# Side-chain replacements in a minibinder against a CENP-V/GFA domain-containing protein

The target was a CENP-V/GFA domain-containing protein from Agaricales.

Target sequence: MSEPVTVKHTLDGSCHCGAVKFVAKDVDLTKIGRCNCTLCNMSGRIGVFVKEGDLTLIKSDGAPLPLHIDSASARNDNGFPPELTVYDARGPQHHFCNKCGIHVFNIADIKEFGGINISANLLCFDLKKVGKDVKDVSEPSKMTYMDGRSDTWAQRKGKPWAGGVW

Starting binder sequence: MSKTQKEVVKLMKELKKELKKEGYNNHSKQMKELEKIIKKEGNKKSYKILYNRLSFLEFIMGPSETIKKIKKYLQ

In silico complex, binder last:
């Protein structure tokens, strides 16, 4: 079975108001998905996997602030923008801008997935800068759909699970 | 340990190295902990946990010959 050549991108991202800025390196835009849990449904986010160590916050002076992910609770928040706030959904650490309300990324320690995983909000990235049309990247038929209500990845589908959108 | 158990553990050690080389350091650490469970138990329940973990790893890192080999032992 032949596999297509994997293209990786460095993506610039931000919330809507610009108070939270970040860079994700080595992103595979085919690794996108949606979860049917109520938080993911309500936030309307499309997730893209970002490897541990590949997500970097950008300070107001433009300097990089690498995100340490030894555990979600052990994060060093020194130098983080005051607008970057965490909602702890009893495990998953949902990061959002408290000024404009945009969900930017999720950090979750999920034992079944081998520990800490980062899922960034795809739509926060400037896809045009890397020659991508958001409509093409986020087409519903291209996504993997997860059953976050039952926390099983082994039952991934090419269409939404019950209770999910799109 | 059974022959299947021994082979699975051998391949898990190879996968840990692959994960670390590819920058999946947290996942490599967690694979080491799962290896200890497989060595101790090597039963249907522990193999199911491993199979689900491998399926997730295939999603995030793409195809891996080592994962394919382990999955053959696990069904």
């Amino acid at each position: 079975m032949s596999e297509p050549v994997t293209v990786k991108h460095t993506l610039d991202g931000s919330c809507h108001c610009g108070a939270v800025k970040f860079v994700a390196k080595d992103v595979d835009l085919t690794k996108i998905g949606r979860c049917n849990c109520t938080l993911c449904n309500m936030s309307g986010r499309i997730g893209v996997f970002v490897k541990e160590g590949d997500l970097t916050l950008i300070k107001s002076d433009g300097a990089p602030l690498p995100l340490h992910i030894d555990s979600a609770s052990a994060r060093n928040d020194n130098g983080f923008p005051p607008e970057l706030t965490v909602y702890d959904a009893r495990g998953p650490q949902h990061h959002f801008c408290n000024k404009c309300g945009i969900h930017v990324f999720n950090i979750a320690d999920i034992k079944e997935f081998g520990g800490i995983n980062i899922s960034a909000n795809l739509l926060c990235f400037d896809l045009k800068k890397v020659g991508k049309d958001v409509k093409d990247v986020s087409e519903p038929s291209k996504m993997t759909y997860m059953d976050g209500r039952s926390d099983t990845w082994a039952q991934r589908k090419g269409k939404p699970w019950a209770g999910g959108v799109w | 340990m059974s022959k299947t158990q021994k082979e699975v553990v051998k391949l898990m050690k190879e996968l840990k190295k692959e994960l670390k080389k590819e920058g999946y350091n947290n996942h490599s650490k967690q694979m080491k902990e799962l290896e200890k469970i497989i060595k101790k138990e090597g039963n249907k329940k522990s193999y199911k946990i491993l199979y689900n973990r491998l399926s997730f790893l295939e999603f995030i890192m793409g195809p891996s010959e080592t994962i394919k080999k382990i999955k053959k032992y696990l069904q």

Nothing was measured experimentally; all structures and binding effects were computational predictions.

## E22G/R53F

The first variant, E22G/R53F, tended to leave predicted binding alone. Neither the starting binder nor this variant, altered in helices 1 and 3, could be placed reliably on the target, so there were no contacts to compare. The starting sequence remained the baseline.

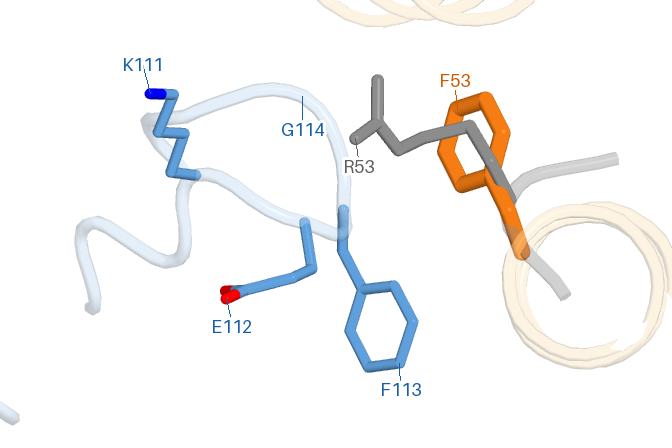
R53F near target K111, E112, F113 and G114, with the old side chain in gray, the new one in orange and target residues in blue. Dashes in these pictures mark polar contacts in a single prediction; only those that persist from model to model count as bonds in the text.

## R53Q

Applied to this binder, R53Q was predicted to be beneficial for binding. With arginine at this helix 3 position, the binder had lacked a defined placement. Glutamine gave it one, hydrogen bonding to the backbone of target K111 and resting against target E112 and G114. A neutral amide probably suited this exposed backbone, offering a hydrogen bond that phenylalanine could not, without bringing arginine's positive charge near a lysine. The variant became the baseline.

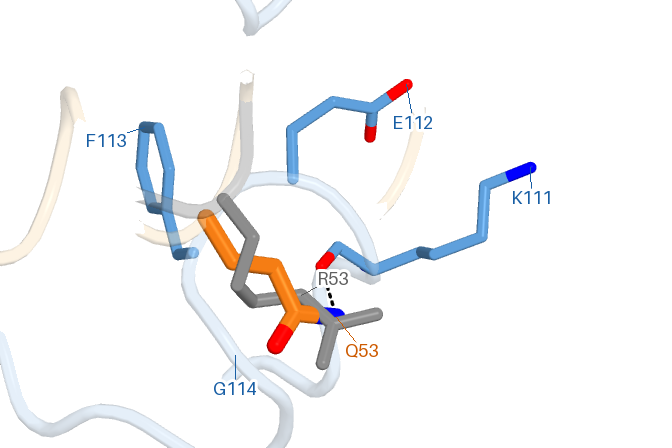
R53Q with target K111, E112, F113 and G114.

## N26E/Q30E/Q53L

For the N26E/Q30E/Q53L variant, predicted affinity fell sharply relative to the baseline. In helix 2, binder N26 had touched target E52 and hydrogen bonded to the backbone of target I116, while binder Q30 lay against target G114 and G115. The variant had no dependable binding mode. Leucine could not keep the bond from binder Q53 to target K111, and the new glutamates may have been repelled by target E52, but these effects could not be separated. None of the replacements was kept.

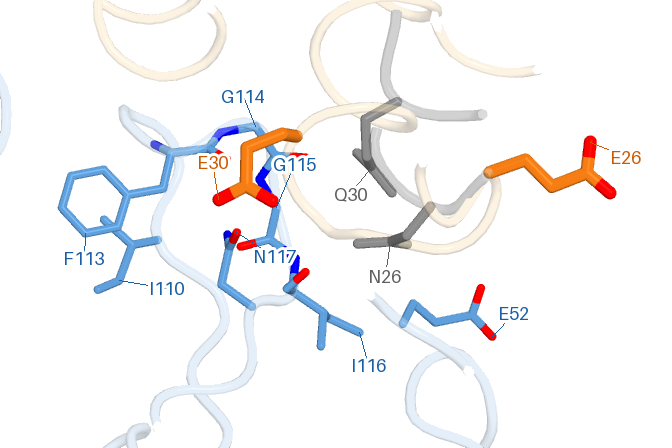
N26E and Q30E, laid onto the earlier design's pose, with target E52, I110 and F113 through N117.

## N52A/F59W

N52A/F59W improved predicted binding. In helix 3, binder N52 had contacted target A154, and alanine contacted both A154 and target E112. Binder F59 had packed against target K31 and T144, with a hydrogen bond from its own backbone to K31. Tryptophan preserved these interactions, reached target I32 and M146, and hydrogen bonded to T144. Its larger ring and NH group plausibly suited this partly nonpolar, partly polar patch, although alanine may have shared in the gain. Both replacements entered the baseline.

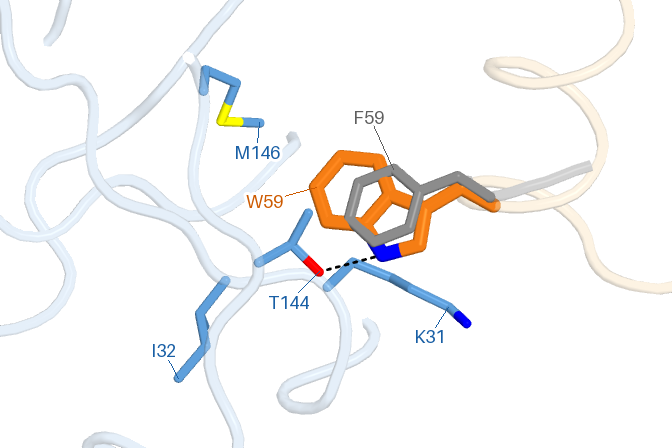
F59W with target K31, I32, T144 and M146.

## I37E/I49L

Next came I37E/I49L, which tended to improve computed binding. Binder position 37, in helix 2, made no lasting target contact as either residue. In helix 3, binder I49 had touched target K111, whereas leucine lay against both K111 and E112. Branching farther from the backbone may have helped leucine fit along the carbon stems of those charged side chains, though an indirect contribution from I37E remained possible. Both were carried forward.

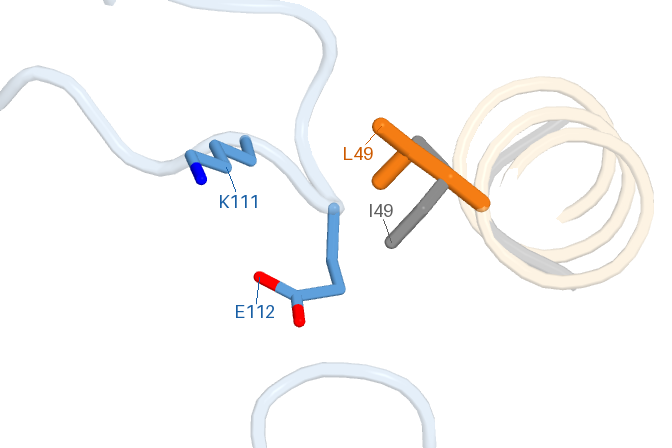
I49L beside target K111 and E112.

## A52E/I60F

In this binder, A52E/I60F was predicted to be roughly neutral for binding. The new glutamate kept alanine's contacts with target E112 and A154 but put a negative charge close to that of E112. Binder I60 had packed against target F49, and phenylalanine also reached target K51. Elsewhere, binder E22 and N26 gained backbone hydrogen bonds to target K51 and E52, respectively, while binder Y24 and H27 lost touch with target F49. Gains and losses may have cancelled, and the baseline was unchanged.

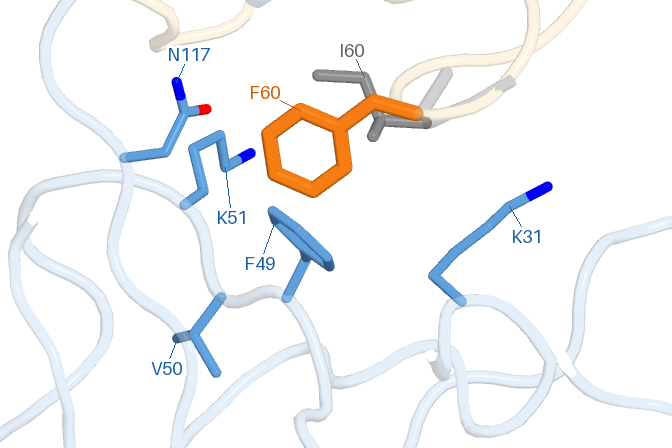
I60F with target K31, F49, V50, K51 and N117.

## E22Q/H27Y/L49F

For E22Q/H27Y/L49F, modelled affinity dropped far below the baseline. Binder H27, in helix 2, had sat against target F49 and G114 and hydrogen bonded to target N117 and the backbone of F113. Binder E22 had only grazed target K51, and binder L49 had covered target K111 and E112. After the replacements, no reliable complex emerged. Tyrosine may have been too long for histidine's polar site, or phenylalanine too bulky at binder position 49. The variant was dropped.

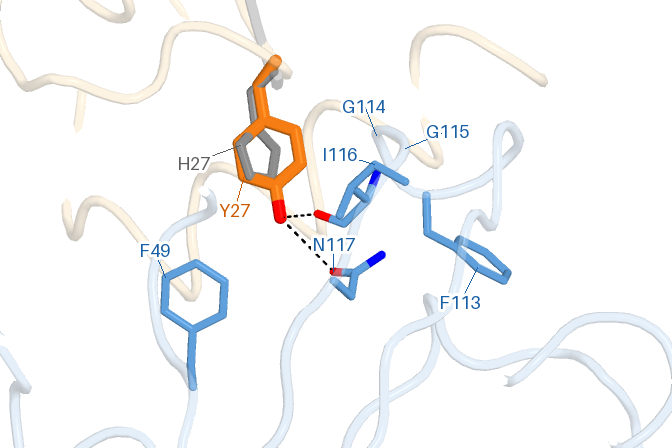
H27Y with target F49 and F113 through N117.

## Q30N/I60V

Q30N/I60V had little effect on predicted binding. Binder Q30 had spanned target G114 and G115; the shorter asparagine touched only G114 but hydrogen bonded to its backbone. Valine at binder position 60 still reached target F49, which gained contact with binder F56 and lost it with binder H27. Both sites appeared to tolerate a shorter side chain, and the baseline stood.

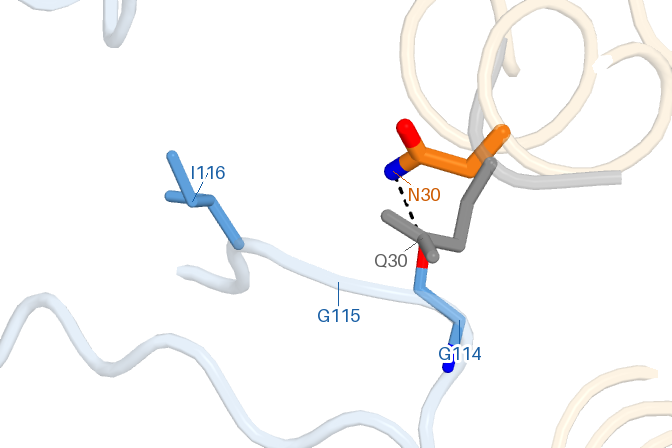
Q30N beside target G114, G115 and I116.

## L49V/S55V/F56V

The helix 3 variant L49V/S55V/F56V tended to worsen predicted binding severely. In the baseline, binder F56 packed against target F113, N117 and R156, the backbone of binder S55 hydrogen bonded to R156, and binder L49 lay along target K111 and E112. The variant could not be positioned with any certainty. Valine has a short reach and is a relatively poor helix former, so lost packing and a less stable helix were both plausible causes. These replacements were discarded.

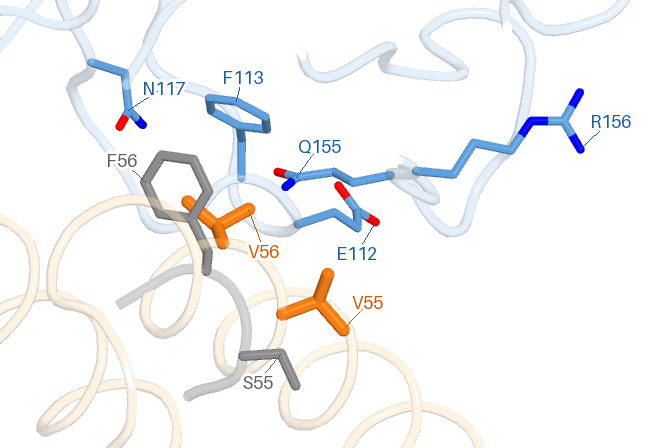
F56V and S55V with target E112, F113, N117, Q155 and R156.

## L49S/K68H

Applied to the baseline, L49S/K68H was predicted to be detrimental to binding. Where leucine had packed against target K111 and E112, serine only brushed K111. Binder position 68, in helix 4, had no persistent target contact before or after. The loss of nonpolar surface at binder position 49 was therefore the likelier explanation, although it was not tested alone. Neither replacement was retained.

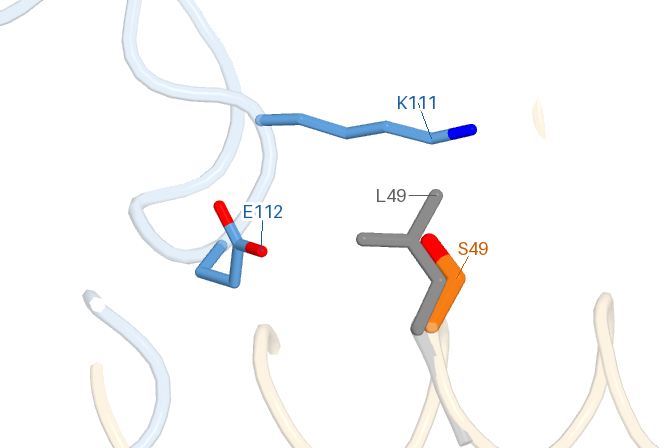
L49S beside target K111 and E112.

## N26Q/H27Q/Q30G

For the N26Q/H27Q/Q30G variant, predicted affinity rose relative to the baseline. Binder N26 had by this stage contacted only target E52; the longer glutamine also packed against target I116 and hydrogen bonded to its backbone. Binder Q27 gave up histidine's packing but kept the hydrogen bonds to target N117 and the F113 backbone. Glycine at binder position 30 retained just a faint contact with target G114.

In helix 3, binder F56 exchanged target N117 for target F49, and binder W59 gained contact with target R156. The hydrogen bonds from helix 2 seemed to matter more than its packing over the target's glycines, but no single replacement could be credited. All three joined the baseline.

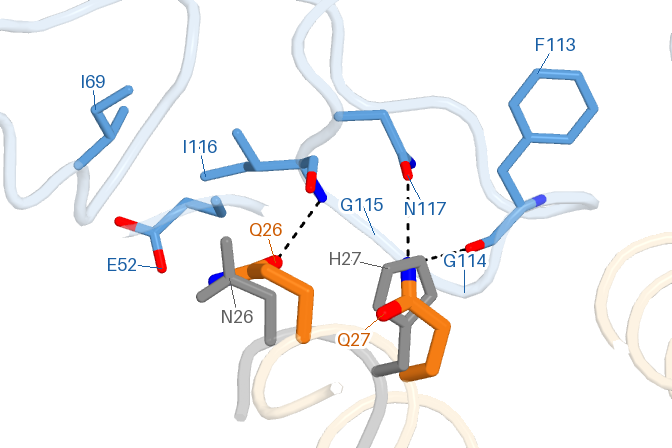
H27Q and N26Q with target E52, I69 and F113 through N117.

## Q27H/F56Q

Q27H/F56Q greatly weakened predicted binding. Histidine at binder position 27 touched target F49 and kept the bond to target N117, but lost the one to the F113 backbone. Binder F56 had packed against both target F49 and F113; glutamine kept only F113 and hydrogen bonded to target N117 and R156. Binder S55 and W59 also lost their contacts with R156, and new contacts elsewhere did not compensate. Since histidine had served in earlier baselines, removing the ring from between aromatic partners was the more probable cause. The baseline stayed as it was.

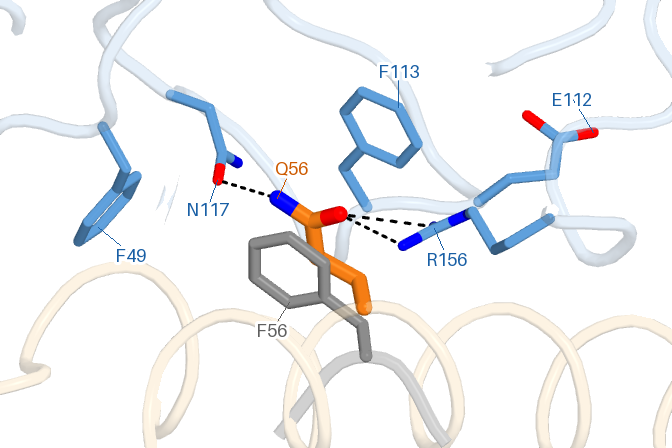
F56Q with target F49, E112, F113, N117 and R156.

## Q26R/F56V/W59Y

Then came Q26R/F56V/W59Y, which tended to make computed binding much worse. Binder R26 formed a salt bridge with target E52 and bonded to the backbone of target I69 instead of I116. Binder V56 touched target E112 and F113 but no longer reached target F49. Binder Y59 hydrogen bonded to the backbone of target K31 and I32, but lacked tryptophan's bond to target T144 and its packing against M146 and R156. Binder Q27 also lost its bond to target N117. The new polar contacts apparently could not offset the smaller side chains in helix 3, and the variant was set aside.

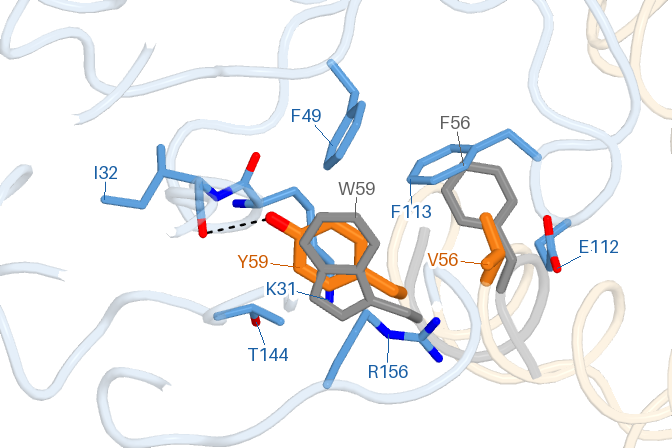
W59Y and F56V with target K31, I32, F49, E112, F113, T144 and R156.

## S55E

On its own, S55E was predicted to be about neutral for binding. Serine and glutamate both hydrogen bonded to target R156 through the binder backbone, which probably explained why the exchange mattered little. No salt bridge to the arginine appeared, and the baseline kept serine.

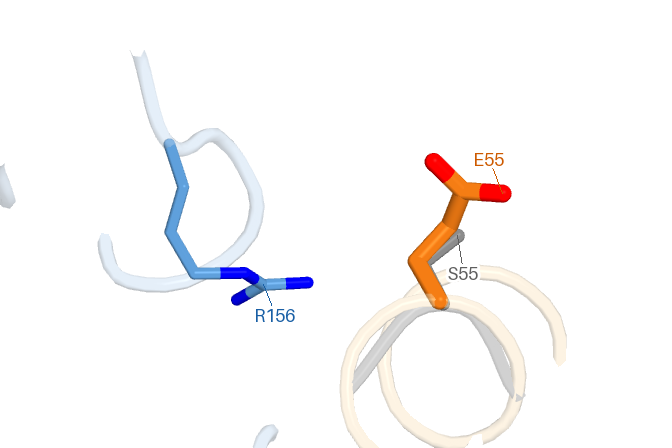
S55E beside target R156.

## L49M/I60L

For L49M/I60L, expected affinity stayed about level with the baseline. Methionine covered target K111 and E112 as leucine had, and binder L60 maintained the contact with target F49, although binder Q53 lost touch with target G114. Similar nonpolar side chains seemed able to do the same jobs. Neither replacement was adopted.

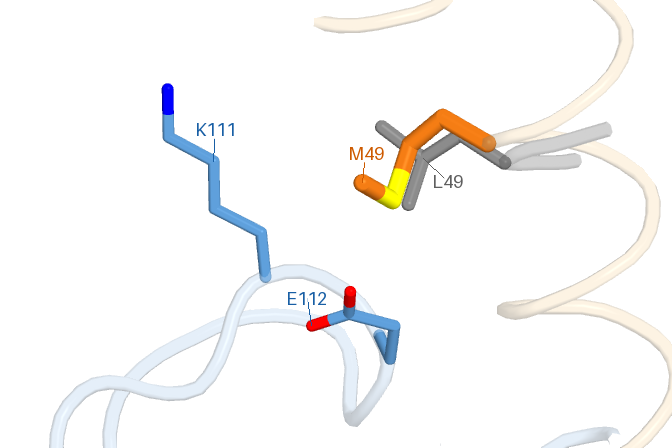
L49M beside target K111 and E112.

## The final design: N26Q/H27Q/Q30G/I37E/I49L/N52A/R53Q/F59W

The best design overall was the baseline established by N26Q/H27Q/Q30G. It was predicted to bind far better than the starting binder, and its interface was modelled with confidence.

Final binder sequence: MSKTQKEVVKLMKELKKELKKEGYNQQSKGMKELEKEIKKEGNKKSYKLLYAQLSFLEWIMGPSETIKKIKKYLQ

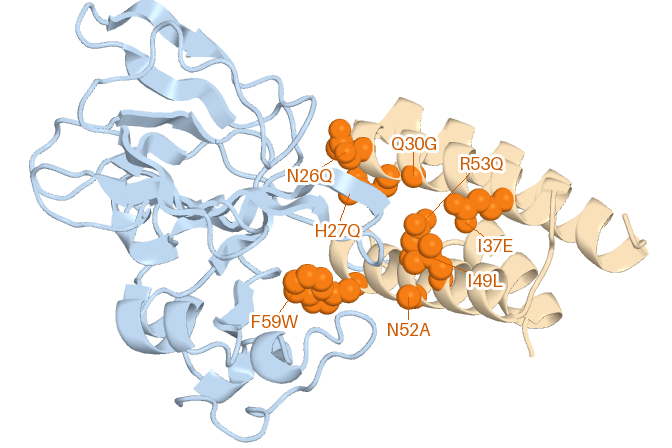
The whole final complex, with the target in pale blue, the binder in pale orange and side chains that differ from the start as orange spheres.

## What the predictions favored

The predictions favored neutral amides along the target backbone from K111 to N117. Binder Q53 had the clearest support, having helped on its own, while binder Q26 and Q27 were part of a combined gain. Large aromatics were preferred farther along helix 3: binder F56 against target F49 and F113, and binder W59 against target K31, T144, M146 and R156. Binder position 49 did best with leucine or methionine, position 60 accepted several hydrophobic residues, and position 30 needed no side chain in the final design.

The main things to avoid were replacing binder F56, putting a small or aromatic residue at binder position 49, and making binder position 53 hydrophobic. Glutamates at binder positions 26 and 30, and tyrosine at 27 or 59, also appeared only in variants with much weaker predicted binding. All these cautions came from combined replacements, so the cost of each remained an inference.